Tuning a minibinder against an HTH iclR-type protein

A lone phenylalanine is the only aromatic residue in this binding site, a mostly helical surface where alanines and aliphatic side chains lie alongside a few charged and polar ones. The target is an HTH iclR-type domain-containing protein from Methylobacteriaceae, possibly just one domain of it, and the binder is a 92-residue miniprotein. All structures and outcomes described here are computed by a model, and none is measured in an experiment.

Target sequence: MPPAPRTKPGRPNLIEHHPRRAEIELARLAGGTLQEVADRFGVPRSSLHRHMTRMPVEEHARLKAVASALAEQQAALFRVAAIAIAAGPSRSPSFAHGAAR

Starting binder: MSKKEKKAKKKAKKLIIKLMKKMIKNAEKLVAGSPKVSEKAEKILKKMKKIVKKAEKAKVDEFDASTVVRIVNEFLILNREFIIQLIKDNRQ

Predicted starting complex, target first:
Amino acid sequence: MPPAPRTKPGRPNLIEHHPRRAEIELARLAGGTLQEVADRFGVPRSSLHRHMTRMPVEEHARLKAVASALAEQQAALFRVAAIAIAAGPSRSPSFAHGAAR
Amino acid sequence: MSKKEKKAKKKAKKLIIKLMKKMIKNAEKLVAGSPKVSEKAEKILKKMKKIVKKAEKAKVDEFDASTVVRIVNEFLILNREFIIQLIKDNRQ
């Protein structure tokens, strides 16, 4: 059980009007932990938790689907980029095709 | 460039373009399903389409590691900015 409340009573909705609100929401829904996202965007973890908990169910589902699709597409593109990087100089230990360079 | 390196670059070019086009189709579906789409969101989508057209015209030899990283990073940044803008458009 935490000690007596350290947060200010009547605290406004710090995430709702945040200039980076959509980024915060997408980062959380993409699988970032409350602590990781709160630290990255400089917002209190409790404010982030409350904001995400208060989100209407339909909106939460829609944004989660968007975040998941973005993450999958980003991972796929990054994987192809990594393949291209690995292929630039030869990856073969033998270097049979002059790839010793 | 070795024959093996050239084949790998050709495959990478083809795959990167295919994935970027799929992402553009997804973005177009989001536009069609959105009540509001700002000029800013449309402009970002146009930039994404420009990157794909430029990549299609580029020679296979130009698809070295640094070029691939640059193209992919720019496209991913624009795609993320597009989604953020579309979310903003439909909250106001």

The binder meets the target through its first and third helices and a terminal loop. Mutations are always in the binder, and each mutant is built from and compared with the best design so far, initially the starting sequence.

We begin with I16E+K88L. In the first helix, I16 rests on target V80, while K88, in the third, only grazes target P19. Predicted affinity decreases, and the pair is dropped. E16 still meets target V80 and L88 finds no stable partner. A carboxylate beside a valine is a plausible cost, though the two mutations are not separated.

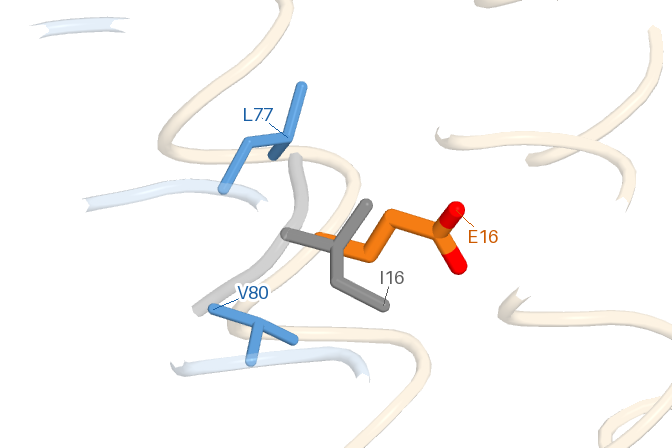
I16E near target L77 and V80, with the old side chain in gray, the new one in orange and target residues in blue. Only one of the repeated predictions is pictured each time, with dashes for its possible hydrogen bonds; only those that persist from model to model count as bonds in the text.

K4F+R80D changes a first-helix lysine and a third-helix arginine, neither in steady contact with the target. The mutant underperforms in silico and is set aside. F4 touches nothing consistently, and D80 gains a hydrogen bond to target Q74, so the contacts do not explain the decline.

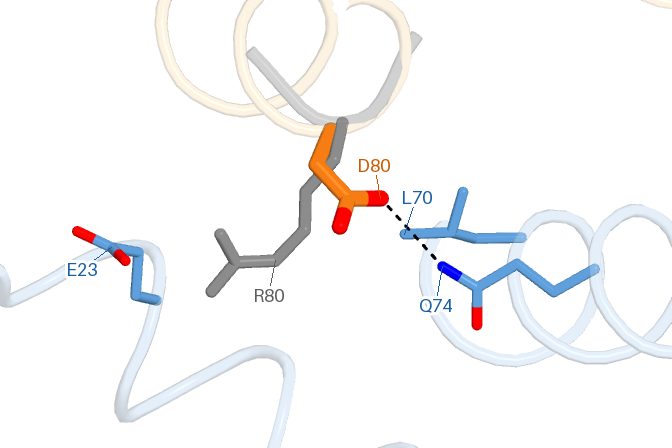
R80D with target E23, L70 and Q74.

A65F enlarges a third-helix alanine that lies against target I85. Computed binding goes down, so the alanine stays. The ring reaches only that same isoleucine, suggesting that it adds bulk without adding useful packing.

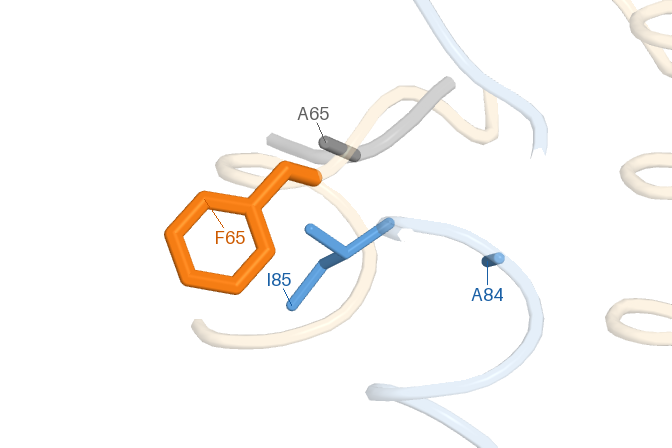
A65F beside target A84 and I85.

V68A trims a third-helix valine that sits on target A81 and A84. This is predicted to be harmful and is not kept. The alanine loses steady contact with the target. Because target alanines offer only methyl groups, the binder probably has to supply the reach.

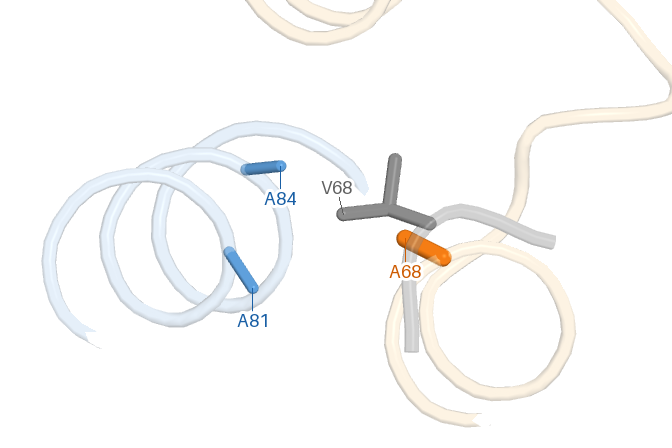
V68A facing target A81 and A84.

A65M offers a long, flexible replacement for the alanine next to target I85. It is predicted to diminish binding and is discarded. Like phenylalanine, methionine finds no additional partner, so this spot seems to favor a small residue.

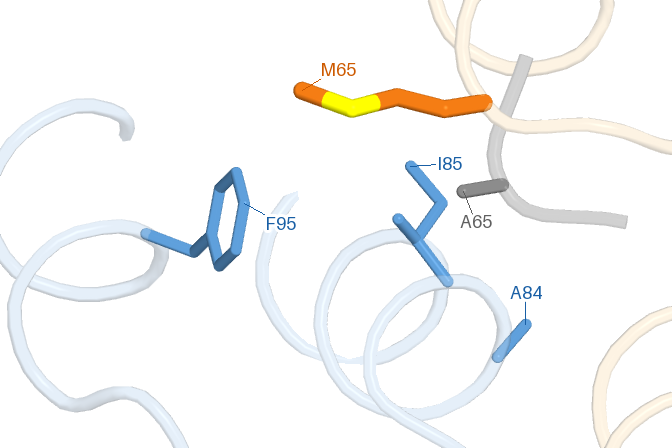
A65M with target A84, I85 and F95.

V68E puts an acid in place of the valine covering target A81 and A84. Predicted affinity falls, and the valine remains. E68 touches only target A81, and binder R80 now lies near the like-charged target R40. Both replacements at position 68 give up target A84, which points to the value of valine's nonpolar fit.

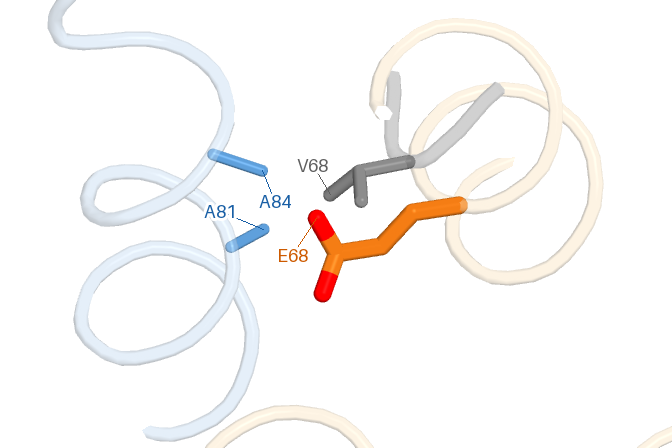
V68E opposite target A81 and A84.

N79W replaces a third-helix asparagine that skims target L70 and Q73. Computed binding drops sharply, and the mutant is rejected. The tryptophan does pack against both residues, while binder R80 again approaches target R40. The large ring may disturb how the helices sit together, but the contacts alone do not account for so big a loss.

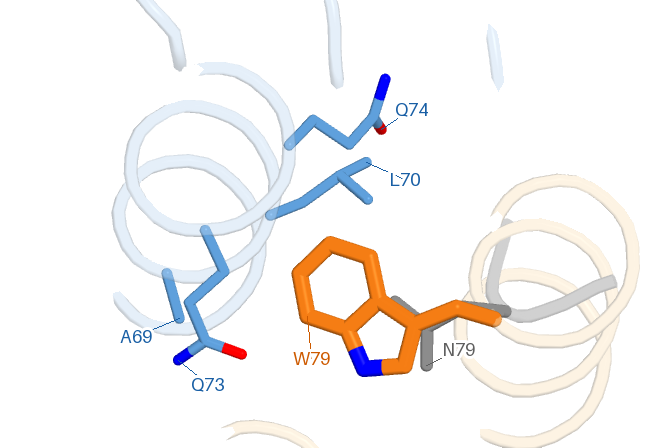
N79W among target A69, L70, Q73 and Q74.

L76N+N79L swaps polar and nonpolar residues along the third helix, where L76 leans on target Q74 and L77, and N79 brushes target L70 and Q73. The swap is predicted to be harmful and is abandoned. N76 meets target Q74 and F78, and L79 meets target L70. Binder I16 leaves target V80, and binder R80 nears target R40. Weaker nonpolar packing could be responsible, but neither mutation can be singled out.

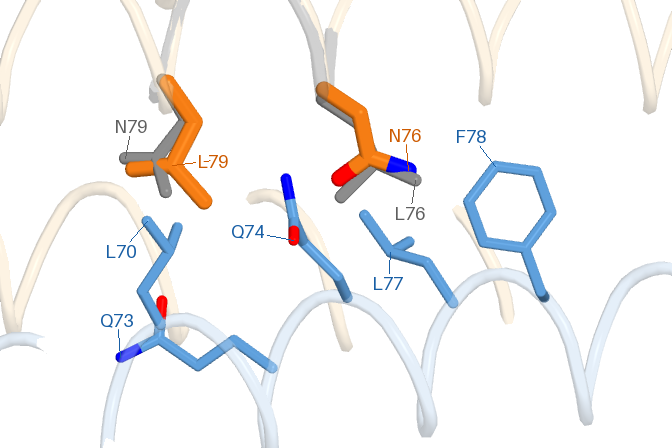
L76N+N79L with target L70, Q73, Q74, L77 and F78.

R80Y changes just the arginine, which has no steady target contact. It is predicted to boost binding and becomes the best design so far. The tyrosine lies against target E23, and binder I84 picks up target A22. A ring can cover the nonpolar stem of a glutamate, which likely turns an idle position into a useful one. Removing a charge that can stray toward target R40 may also help.

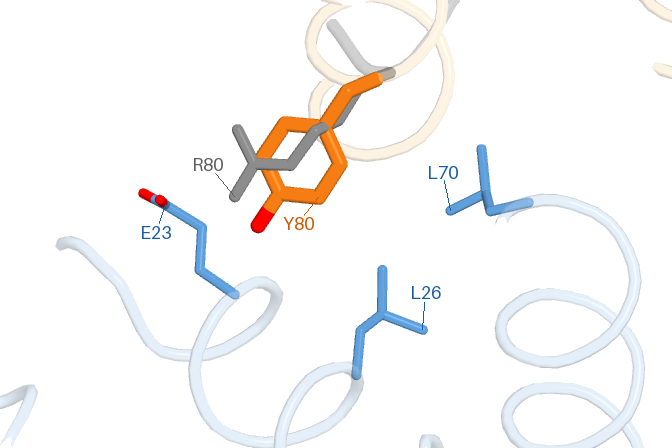
R80Y near target E23, L26 and L70.

L76A+I87V shortens two third-helix residues. L76 currently touches target Q74, L77 and F78, and I87 touches target A22, L26 and L63. Predicted affinity increases, and both mutations are carried forward. A76 only grazes target L77, and V87 keeps target A22 and L63. Elsewhere, binder M23 and F75 gain target L77, and binder Y80 gains target L70, while binder A12, M20 and V68 give up contacts. The smaller pair may let the helices settle differently, although the credit cannot be divided.

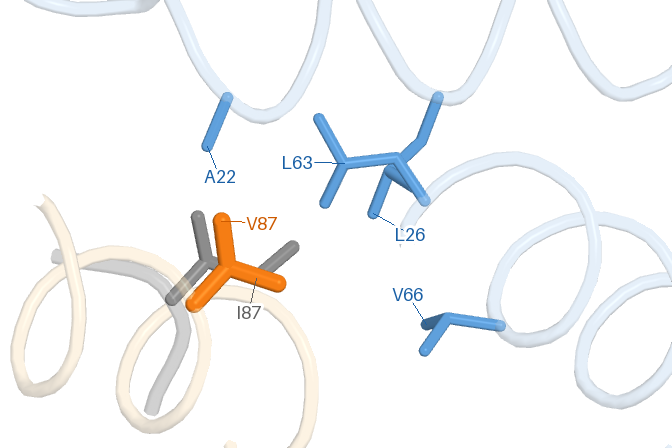
I87V with target A22, L26, L63 and V66.

F75L+I83W alters third-helix residues resting on target L77 and L70, respectively. This mutant underperforms in silico and goes no further. L75 retains its partner, and W83 spreads over target V66, A69 and L70. The first helix shifts its contacts, with binder L19 leaving target A76 and L77 for target V80. That rearrangement may cost more than the tryptophan's wider reach provides.

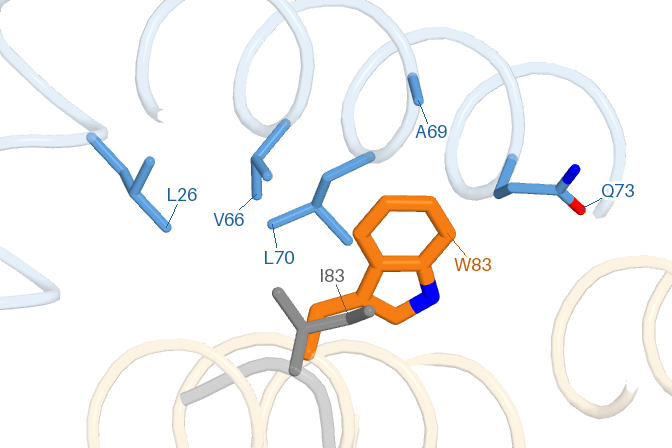
I83W among target L26, V66, A69, L70 and Q73.

A12D+V68A involves two residues facing target A84, which the first-helix A12 touches lightly and V68 more firmly. Computed binding goes down, so neither is adopted. D12 presses on target A84, A68 loses contact, and binder F75 leaves target L77. Since V68A is already unfavorable alone, the aspartate's own effect remains unclear.

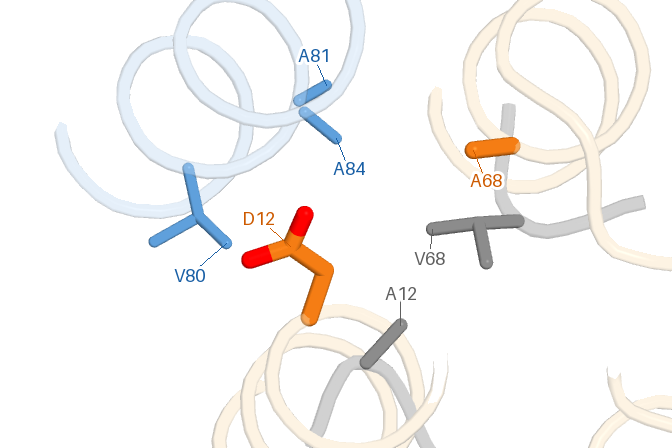
A12D+V68A with target V80, A81 and A84.

A76K+V87F enlarges the alanine grazing target L77 and the valine on target A22 and L63. The combination is predicted to diminish binding and is not retained. K76 reaches target Q74 and F78, and F87 adds target L26, R62 and V66. However, binder F75 loses target L77, and binder Y80 loses a hydrogen bond it has been making to target E23. The extra bulk seems to win local contacts at the expense of neighbors.

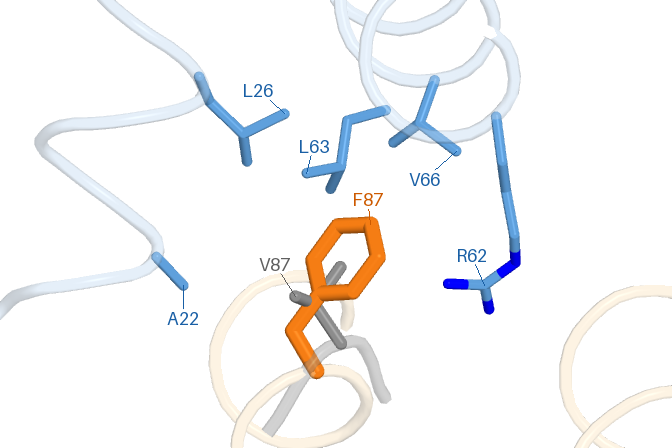
V87F surrounded by target A22, L26, R62, L63 and V66.

E5F+R91A changes both ends of the interface. E5, in the first helix, skims target P89. R91, in the terminal loop, forms salt bridges with target E25 and E59 while lying against the like-charged target R21. Predicted affinity decreases, and the original residues stay. F5 packs against target P89, but A91 has no steady contact. The lost salt bridges are the likeliest cause, though R91A is not tested alone.

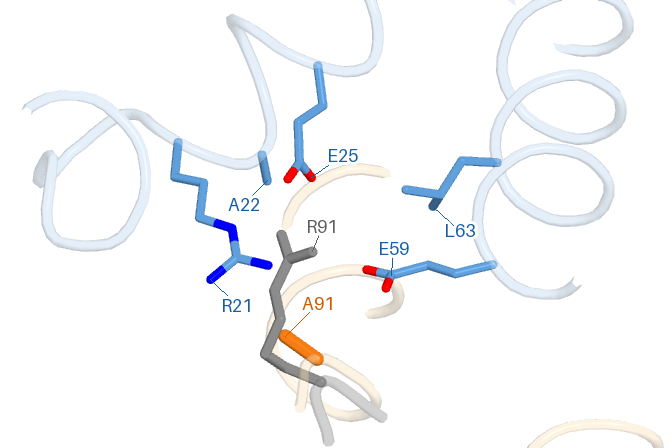
R91A with target R21, A22, E25, E59 and L63.

N26Y+I84V replaces a first-helix asparagine that brushes target Q73 and a third-helix isoleucine on target A22 and E23. The mutant outperforms in silico and takes over as the best design so far. Y26 settles on target A69, V84 keeps target E23, and binder I83 gains target V66. The new ring contact, a closer fit of the third helix, or both could explain the gain.

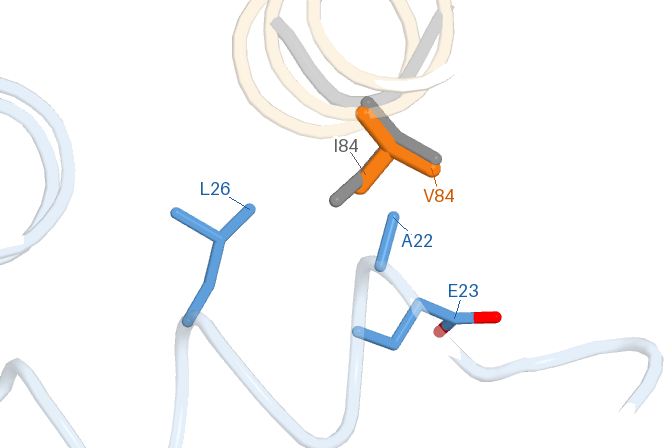
I84V beside target A22, E23 and L26.

A8S+Y26H changes two first-helix residues, an alanine grazing target A87 and the tyrosine on target A69. The pair is predicted to be harmless but no real improvement, so the tyrosine version stands. S8 remains a marginal contact, while H26 keeps target A69 and adds a hydrogen bond to target Q73. That bond may merely replace one with water.

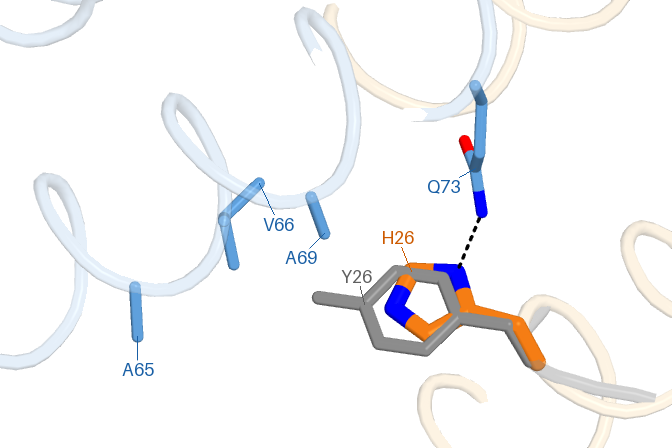
Y26H near target A65, V66, A69 and Q73.

The best design overall carries N26Y+L76A+R80Y+I84V+I87V. Its predicted binding is far better than that of the start, and its interface is modelled with confidence.

Final binder: MSKKEKKAKKKAKKLIIKLMKKMIKYAEKLVAGSPKVSEKAEKILKKMKKIVKKAEKAKVDEFDASTVVRIVNEFAILNYEFIVQLVKDNRQ

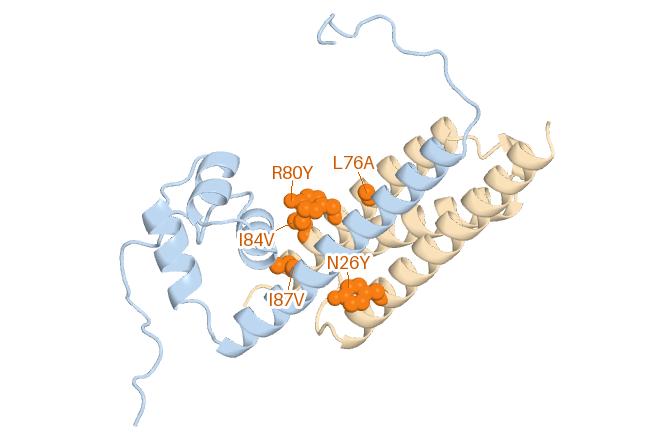
The whole final complex, with the target in pale blue, the binder in pale orange and side chains that differ from the start as orange spheres.

For this target, the predictions favor nonpolar coverage of the stretch from target A76 to I85, supplied by binder L15, I16, L19, M23, V68, V69, V72 and F75, with a small residue at binder position 65. They favor tyrosine at binder position 80, which packs on target E23 and L70 and hydrogen bonds to the glutamate, and a ring at binder position 26 over target A69. Compact residues at binder positions 76, 84 and 87 do well in the combinations tried, alongside I83 on target V66 and L70. The preferred design also keeps binder N79 hydrogen bonded to target Q73, and binder R91 paired with target E25 and E59.

The predictions argue against shrinking or charging binder V68, enlarging binder A65 and, above all, placing tryptophan at binder position 79. Mutants with bulky rings at binder positions 83 or 87 also fare poorly despite their wider reach, so each new contact should be weighed against what it displaces.